How does an antibody recognize a surface crowded with lysines? Each offers a positive charge on a flexible hydrocarbon stalk, and each is already comfortable in water. The site considered here, on peptide deformylase, presents such side chains mostly from β-strands, interspersed with nonpolar and aromatic residues. The effects described are all computed from the interfaces of predicted structures, and none is measured.

Target sequence: MIKTLIPCYDALLHTKVQKCSYNLDRSKISYRLHENMYHYNGIGLSANQIGINERVFVMISDLDTQETITCFNPKILKYSKDTVVMEEGCLSYPDVYLDVSRPESVVVKYEDEGKKVHKVKLEGLAARVFQHEYDHMEGIDFSQRANVAINTSKELTLN

Starting antibody Fv: VH: EVQLVESGGGLVQPGRSLRLSCAASGFTYSSPEDHWARQVPGKGLEWVSGIDISIRLIEYADSVKGRFAMSRDNAKNSLYLEMNSLRTEDTALYYCAKTLRYDEDDDDLTISVWGQGTTVTVSS VL: DIQMTQSPSSLSASVGDRVTITCRASQSIEDQLSWYQQKPGKAPKLLINSASNLQSGVPPWFSGSGSGTDFTLTISSLQPEDFATYYCQQNFESDWTFGQGTKVEIK

Folding the sequences together gives this model.
């Protein structure tokens, strides 16, 4: 079922999301995240962006293979010291693209659909997408991370 | 009971090398992170390097990168720090250390177990 | 590097006093802050991880609070065994850093 994206000013997008409900149907929410991510032509989508208050997101983990992962209860354990600037967009901010400086790599932990815990070092695009979607779980949007040179609040105030 | 015992410290001249060892006992293999830290007398603590064998990651502080090499021998349950091109500012008490035991609800990489340390003195 | 600044550098206190030590990070480290106790001639001992999580076997008169850049270690009723140097440490960034330490001395 395709959902309407929550407006960028909605409190659900600016509040830290708590750990997933104990009895959450993980296969069902993963399916819904996938179908909405593909519908909106995104490379990542967090549950709160479609009105679901659960600590989970989906992301494309490899652009060449189109492999995806669904990350339940994600946590970034460690950030690299070195940073890289990349252009980011966000499905909740249509037609807004900002240059954002973020750590080049991260060590992360997440659960899969079967509640199995994974620990992995992510680099490059995967590290970038994970950090972007993780920020949604923390109630942080990419404008708060954006480089001062091009990411004024005027660009985020749409008519 | 977990224990870490460092060895291999001593007095050396600048530019020389030392190899520190750390023997670990009482640990299970479920705690994959090991670290070296040091303490200069009259100064605070400084992280030196860390290894996470589960993801094949080794990291170094900028002050030692390129000069120090950390390794782990699982069969001997031992950690090593090869210190090359030693400088007077490397003079310190060196600790080996391990992070918290990792489980499903513990996502912290905090150092929880420390050895008593081995002294390295780099002096002309 | 993330600079960790502790305050005060030292303090004098009496048994039973409430002691507060602060640690400030030069950038947000979320809750990735640990507190260590070190007595002379001994290795550091972990007291608190994740800013506020008291380690097993640590006395209940220790507590931690804070997030982002400002963190506090509180000793609600100082005991004779608590005279030591205390360090904060961030594990947010891969080049981990410690505060310079706070020496708690008997008055």
């Amino acid at each position: 079922m395709i959902k309407t994206l929550i407006p960028c000013y909605d409190a659900l997008l600016h509040t830290k999301v708590q750990k997933c409900s104990y009895n959450l149907d993980r296969s069902k929410i993963s399916y819904r995240l996938h179908e909405n991510m593909y519908h909106y032509n995104g490379i990542g989508l967090s549950a709160n962006q479609i009105g679901i208050n659960e600590r989970v997101f989906v992301m494309i983990s490899d652009l060449d293979t189109q492999e995806t992962i669904t990350c339940f209860n994600p946590k970034i354990l460690k950030y690299s010291k070195d940073t890289v600037v990349m252009e980011e967009g966000c499905l909740s901010y249509p037609d807004v693209y900002l240059d954002v400086s973020r750590p080049e790599s991260v060590v992360v932990k997440y659960e899969d659909e079967g509640k199995k815990v994974h620990k992995v070092k992510l680099e490059g695009l995967a590290a970038r997408v994970f950090q972007h979607e993780y920020d949604h779980m923390e109630g942080i949007d990419f404008s708060q991370r954006a480089n001062v040179a091009i990411n004024t609040s005027k660009e985020l105030t749409l008519n | 009971e977990v224990q870490l015992v460092e060895s291999g410290g001593g007095l050396v001249q600048p530019g020389r090398s030392l190899r520190l060892s750390c023997a670990a006992s009482g640990f299970t293999y479920s705690s994959p992170e090991d670290h070296w830290a040091r303490q200069v007398p009259g100064k605070g603590l400084e992280w030196v390097s860390g290894i996470d064998i589960s993801i094949r990651l080794i990291e170094y502080a900028d002050s030692v990168k390129g000069r120090f090499a950390m390794s782990r021998d699982n069969a001997k349950n031992s950690l090593y720090l090869e210190m090359n091109s030693l400088r007077t500012e490397d003079t310190a008490l060196y600790y080996c250390a391990k992070t918290l035991r990792y489980d499903e609800d513990d996502d912290d990489l905090t150092i929880s177990v420390w050895g008593q340390g081995t002294t390295v003195t780099v002096s002309s | 590097d993330i600079q960790m600044t502790q305050s005060p550098s030292s303090l004098s206190a009496s048994v039973g006093d409430r002691v507060t030590i602060t640690c400030r990070a030069s950038q947000s480290i979320e809750d990735q802050l640990s507190w260590y106790q070190q007595k002379p001639g001994k290795a550091p001992k972990l007291l608190i991880n994740s800013a506020s999580n008291l380690q097993s076997g640590v006395p209940p008169w220790f507590s931690g609070s804070g997030s982002g850049t400002d963190f506090t270690l509180t000793i609600s009723s100082l005991q004779p065994e608590d005279f030591a140097t205390y360090y904060c440490q961030q594990n947010f960034e891969s080049d981990w850093t410690f505060g310079q330490g706070t020496k708690v001395e008997i008055k």

Antibody residues carry the prefix H: or L: for the heavy or light chain and are numbered sequentially along it. Residues without a prefix belong to the target.

In the starting model, H:Glu33 and H:Asp52 pair with Lys119, H:Glu59 with Lys78, and H:Asp62, L:Asp1 and L:Asp95 with Lys81. The light chain hydrogen-bonds to the strand bearing Leu77 and Tyr79. Each mutant is built on, and compared with, the reference: the best design so far, initially this one.

## Mutant 1: L:F92L, L:S94T

Binding to the target, given L:F92L and L:S94T, is predicted to drop sharply. In the reference, both CDR-L3 residues form backbone hydrogen bonds with Tyr79, and L:Phe92 also packs against it. The mutations remove an aromatic ring and add a β-branch within this short segment. The mutant cannot be placed reliably on the target, so no new contacts are available to explain the loss. The reference stands.

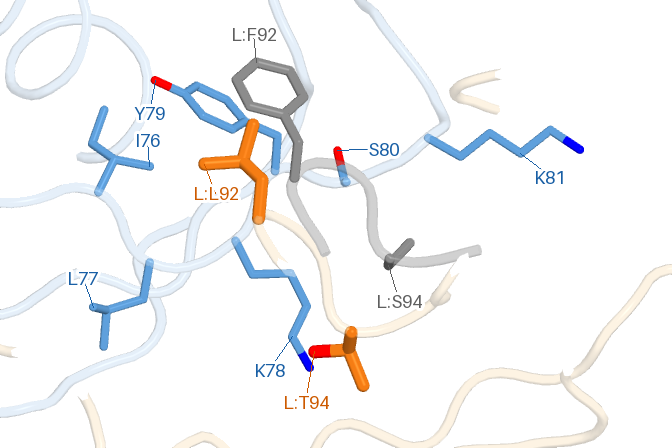
L:F92L and L:S94T are overlaid on the earlier pose beside target residues Ile76 to Lys81, with old side chains gray, new ones orange and the target's residues blue. Each close-up shows one of several predicted models, with close polar atoms joined by dashes; the text counts only contacts that most of the models share.

## Mutant 2: H:Y102M, H:D107E, L:Q32I

The H:Y102M, H:D107E, L:Q32I variant loses predicted affinity. In CDR-H3, H:Met102 gives up the tyrosine's faint contact with Leu77 and Lys119, while the longer H:Glu107 leaves Lys75 and Lys109 for a salt bridge with Lys19. In CDR-L1, isoleucine cannot reproduce the hydrogen bond from L:Gln32 to the Leu77 backbone and only grazes Tyr79. Although L:Glu30 now packs against Tyr79, the new contacts apparently do not repay the old. None of the mutations is kept.

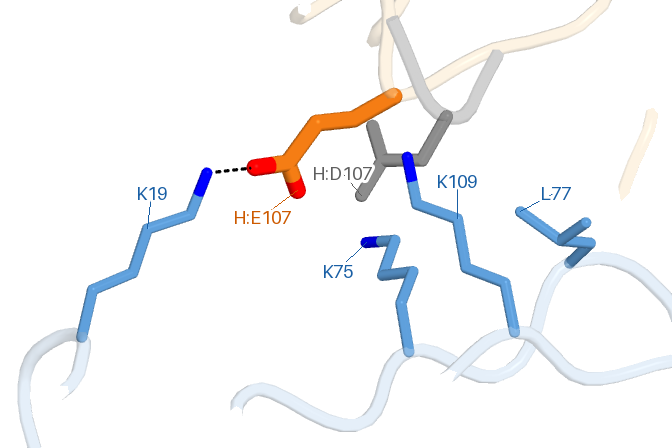
H:D107E is shown with target residues Lys19, Lys75, Leu77 and Lys109.

## Mutant 3: H:E33H, L:F92L

With H:E33H and L:F92L, modelled binding holds roughly steady. In CDR-H1, H:His33 replaces the salt bridge to Lys119 with a hydrogen bond. L:Leu92 preserves the phenylalanine's backbone bond and packing with Tyr79. Elsewhere, H:Asp107 gains contact with Leu77 and L:Glu30 loses its hydrogen bond to Tyr79. Leucine can thus be accommodated here, which argues against blaming it alone for mutant 1. The reference is unchanged.

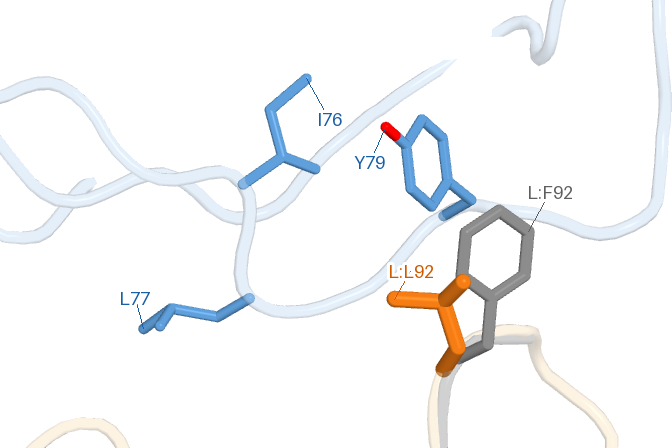
L:F92L is shown with target residues Ile76, Leu77 and Tyr79.

## Mutant 4: L:F92P, L:E93W, L:S94H

Judged against the reference, L:F92P, L:E93W and L:S94H confer greatly diminished predicted binding. The original segment bonds to the Tyr79 backbone on either side of L:Glu93, which rests against Lys81. Proline lacks an amide hydrogen and restricts the backbone, and the other replacements add bulky rings. These changes could disturb the pairing, but with no dependable model of the complex, that remains conjecture. The mutant is set aside.

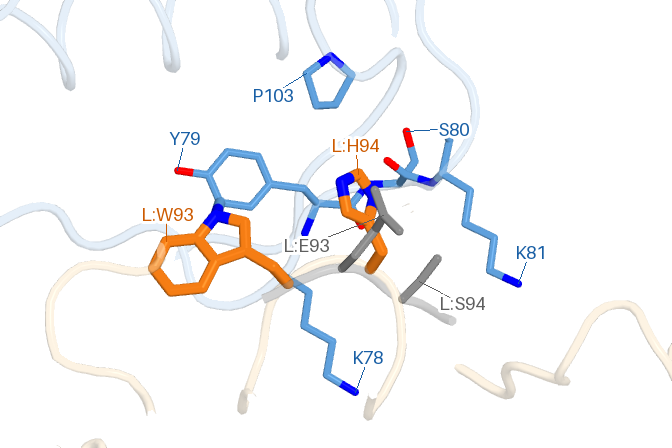
L:E93W and L:S94H are shown with target residues Lys78 to Lys81 and Pro103.

## Mutant 5: H:E104I, L:D95Q

For H:E104I with L:D95Q, computed binding stays about where it was. In CDR-H3, H:Ile104 exchanges a marginal contact with Lys109 for nonpolar packing on Val117. In CDR-L3, the neutral L:Gln95 forfeits the salt bridge to Lys81 and scarcely reaches it, while H:Asp107 also slips off Lys75. A hydrophobic gain may be offsetting these losses, or each effect may be small. Neither mutation is retained.

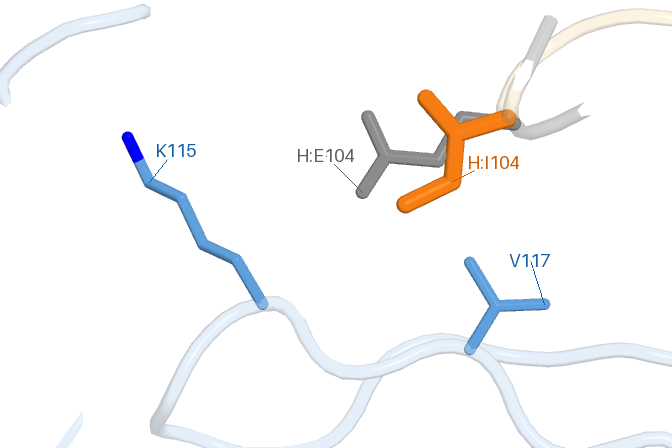
H:E104I is shown with target residues Lys115 and Val117.

## Mutant 6: H:L57I, L:W96D

Predicted binding, given H:L57I and L:W96D, stays essentially level. In CDR-H2, H:Leu57 packs against Lys121, whereas isoleucine only brushes it and Val107. In CDR-L3, L:Asp96 turns the tryptophan's slight contact with Lys78 into a salt bridge, but H:Glu59 loses its own bridge to that lysine. H:Asp107 gains Leu77, while H:Lys65 and H:Arg101 come near the like charges of Lys81 and Lys119. The new acid seems merely to change the partner of Lys78, and the reference remains.

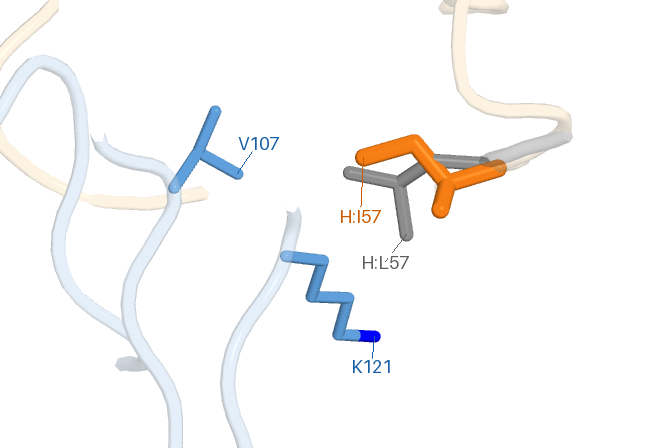
H:L57I is shown with target residues Val107 and Lys121.

## Mutant 7: H:D105Y, L:E30R

The H:D105Y, L:E30R variant gains predicted affinity. In CDR-H3, an aspartate that hardly reaches Lys19 and Lys109 becomes a tyrosine packed on Val117, and H:Asp107 picks up Leu77. In CDR-L1, L:Arg30 maintains the glutamate's hydrogen bond to Tyr79 and adds one to the Ile76 backbone. Arginine is a long-reaching donor, well suited to a backbone carbonyl. Together, these gains apparently outweigh its proximity to the positive Lys75. Both mutations enter the new reference.

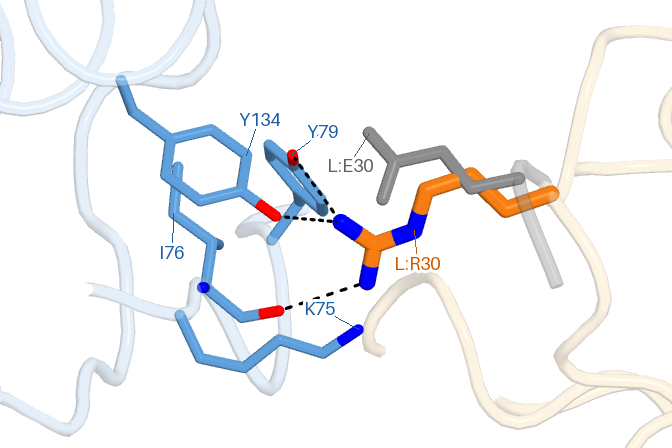
L:E30R is shown with target residues Lys75, Ile76, Tyr79 and Tyr134.

## Mutant 8: L:E93L, L:S94T, L:W96Y

With L:E93L, L:S94T and L:W96Y, modelled binding improves. L:Leu93 packs against Tyr79 as well as Lys81, the glutamate's partner. L:Thr94 keeps the backbone bond to Tyr79 and adds packing on Lys78. L:Tyr96 lies against Lys78, as the tryptophan does in the reference, but also hydrogen-bonds to it. Lys78 switches its salt bridge from H:Glu59 to H:Glu33, and H:Asp107 forms one with Lys75.

The likely advantage is that CDR-L3 now engages the lysine stalks while polar partners satisfy their tips. Threonine evidently fits in this setting, so the loss in mutant 1 may reflect that particular combination. All three mutations are carried forward.

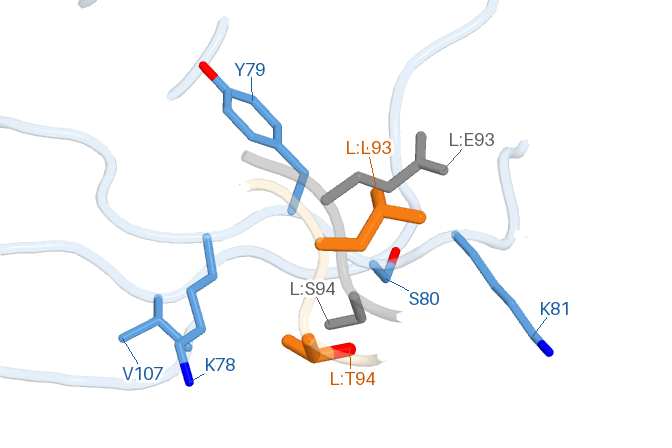
L:E93L and L:S94T are shown with target residues Lys78 to Lys81 and Val107.

## Mutant 9: H:L109Y, L:R30H

Relative to the reference, H:L109Y and L:R30H confer much weaker predicted binding. In CDR-H3, H:Tyr109 retains the leucine's packing on Leu77 and Lys78 and extends to Lys119. That lysine loses its salt bridge with H:Glu33, perhaps through crowding, and the backbone bond between H:Asp106 and Lys109 disappears. The shorter L:His30 makes neither of the arginine's hydrogen bonds, to Ile76 and Tyr79. Added bulk seems a poor exchange for these polar contacts, and the mutant is dropped.

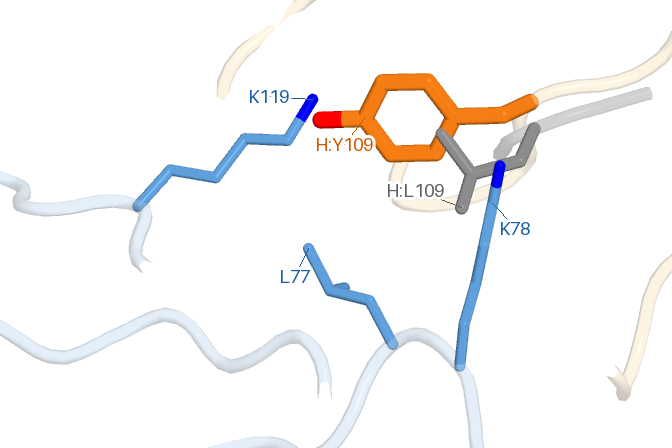
H:L109Y is shown with target residues Leu77, Lys78 and Lys119.

## Mutant 10: H:Y105D, L:L93Y

In the case of H:Y105D with L:L93Y, computed binding goes down. Restoring H:Asp105 trades packing on Val117 for a glancing contact with Lys75. L:Tyr93 covers Ser80 in addition to Tyr79 and Lys81, yet the links from H:Glu33 to Lys119, H:Asp106 to Lys109 and L:Arg30 to Ile76 all lapse. Such scattered losses suggest a small shift of the whole interface, which either mutation could cause. Neither is adopted.

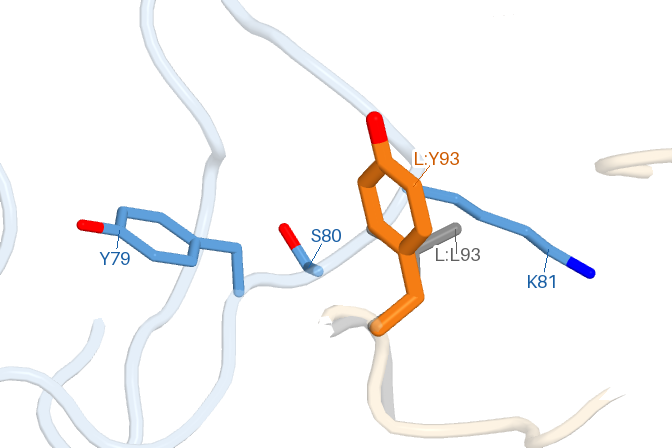
L:L93Y is shown with target residues Tyr79, Ser80 and Lys81.

## Mutant 11: H:P32A, L:D95E

Binding, given H:P32A and L:D95E, is predicted to rise. Neither proline nor alanine at this CDR-H1 position makes a persistent contact with the target. L:Glu95 packs and pairs with Lys81, just as the aspartate does. The contacts therefore do not explain the gain, although a longer acid might improve the geometry and alanine might relax the loop. This mutant becomes the reference.

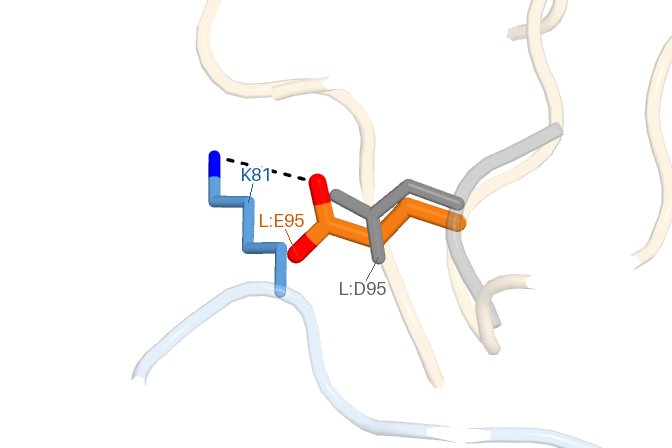
L:D95E is shown with target residue Lys81.

## Mutant 12: H:L57I, H:D107F

The H:L57I, H:D107F variant suffers a large loss of predicted affinity. H:Ile57 still packs against Lys121. H:Phe107 spreads across Leu77, Lys109, Val117 and Lys119 but cannot replace the aspartate's salt bridges to Lys75 and Lys109. H:Glu104 also loses the backbone bond to Lys109 and the packing on Val117 that it has in the reference. Since H:L57I is tolerated in mutant 6, removal of the acid is the likelier cause, though it is not isolated. The reference holds.

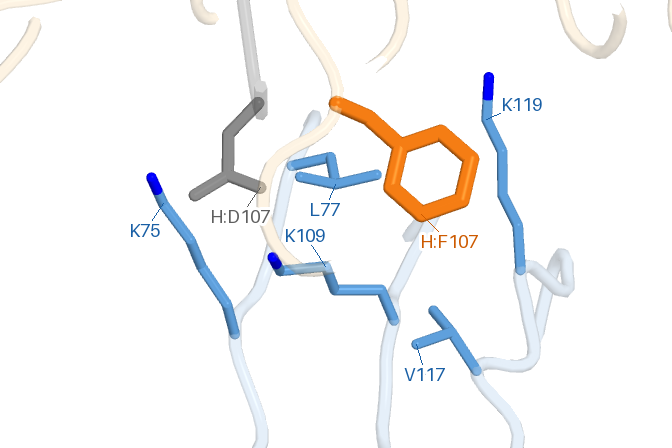
H:D107F is shown with target residues Lys75, Leu77, Lys109, Val117 and Lys119.

## Mutant 13: L:R30S, L:E95D

With L:R30S and L:E95D, modelled binding weakens. L:Ser30 has no lasting contact with the target, so the hydrogen bonds to Ile76 and Tyr79 are gone. L:Asp95 retains the salt bridge with Lys81 but no longer packs against it. Both side chains are shortened, and insufficient reach is a plausible common explanation. The longer residues stay.

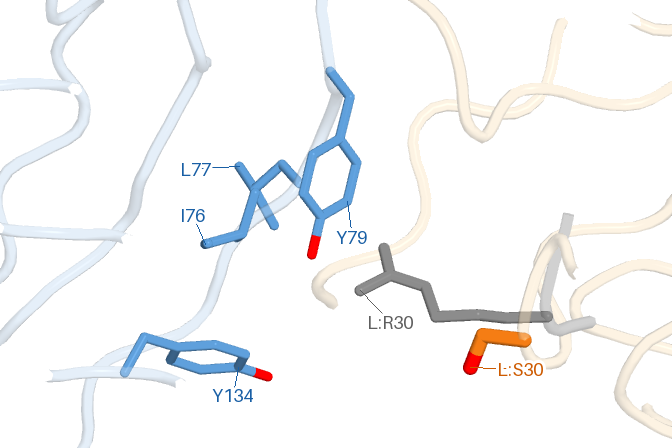
L:R30S is shown with target residues Ile76, Leu77, Tyr79 and Tyr134.

## Mutant 14: H:I55V, H:L57Y, H:D103R

Against the reference, H:I55V, H:L57Y and H:D103R confer far poorer predicted binding. In CDR-H2, H:Val55 keeps Lys119 and Val120 but loses the isoleucine's contact with Val107 and Lys121. H:Tyr57 also leaves Lys121 and just skims Lys78. In CDR-H3, H:Arg103 abandons a weak contact with Lys109, and the neighboring H:Glu104 releases Lys109 and Val117. Lost packing and extra positive charge may both contribute. None of these changes is kept.

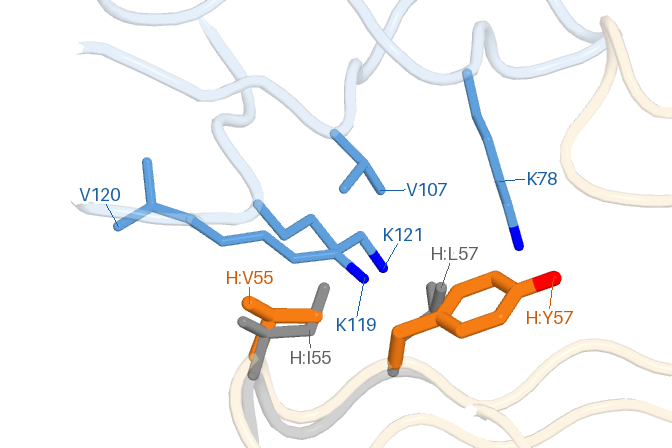
H:I55V and H:L57Y are shown with target residues Lys78, Val107, Lys119, Val120 and Lys121.

## Mutant 15: H:L57R, L:L93M

For H:L57R with L:L93M, computed binding falls steeply. L:Met93 reproduces the leucine's packing on Tyr79 and Lys81. H:Arg57, however, gives up Lys121 and brings its charge close to Lys78, which makes it the more probable cause. Unlike L:Arg30, it finds no hydrogen bond to compensate for the repulsion. The reference is retained.

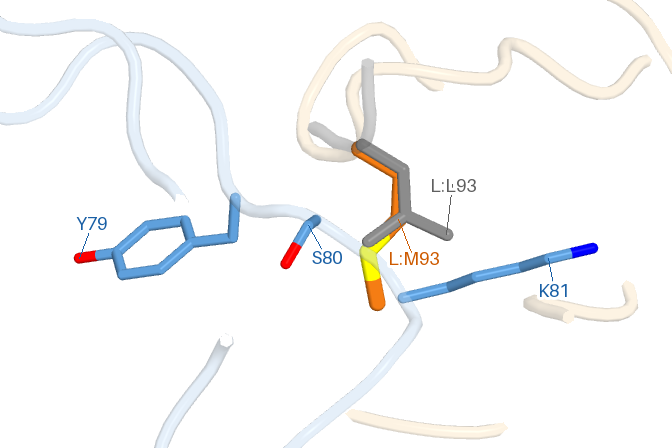
L:L93M is shown with target residues Tyr79, Ser80 and Lys81.

## The resulting design

The best design is mutant 11, which carries H:P32A, H:D105Y, L:E30R, L:E93L, L:S94T, L:D95E and L:W96Y. Its interface is modelled with confidence, and its predicted binding is far better than that of the starting antibody.

Final sequence: VH: EVQLVESGGGLVQPGRSLRLSCAASGFTYSSAEDHWARQVPGKGLEWVSGIDISIRLIEYADSVKGRFAMSRDNAKNSLYLEMNSLRTEDTALYYCAKTLRYDEYDDDLTISVWGQGTTVTVSS VL: DIQMTQSPSSLSASVGDRVTITCRASQSIRDQLSWYQQKPGKAPKLLINSASNLQSGVPPWFSGSGSGTDFTLTISSLQPEDFATYYCQQNFLTEYTFGQGTKVEIK

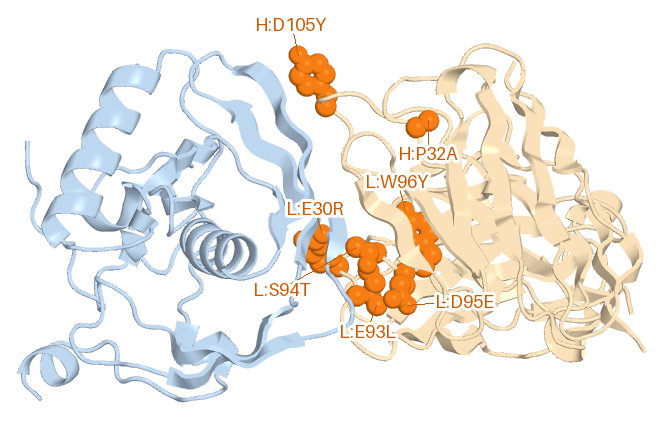
The final complex is shown with the target pale blue, the binder pale orange and the side chains that differ from the start as orange spheres.

## What the site asks of a binder

The predictions favor light-chain hydrogen bonds along the Ile76 to Tyr79 strand. These call for a long donor at L:30, glutamine at L:32, and backbone pairing from L:92 and L:94, with a nonpolar side chain at L:92.

They also favor meeting each lysine at both tip and stalk. H:Asp107 serves Lys75 and Lys109, H:Glu33 serves Lys78 and Lys119, and H:Asp52 supports Lys119. L:Glu95 joins H:Asp62 and L:Asp1 at Lys81. Packing comes from aliphatic side chains at H:55, H:57, H:109 and L:93, and from L:Thr94 and L:Tyr96 around Lys78. H:Tyr105 arrives with a predicted gain, but its role is uncertain, since H:Glu104 covers Val117 in the final model.

Because the mutations come in groups, these preferences are inferences. The models argue against shortening L:30 or H:55, placing large aromatics at H:57, H:107 or H:109, combining proline with bulky rings in CDR-L3, and introducing a positive charge that has no hydrogen bond to make.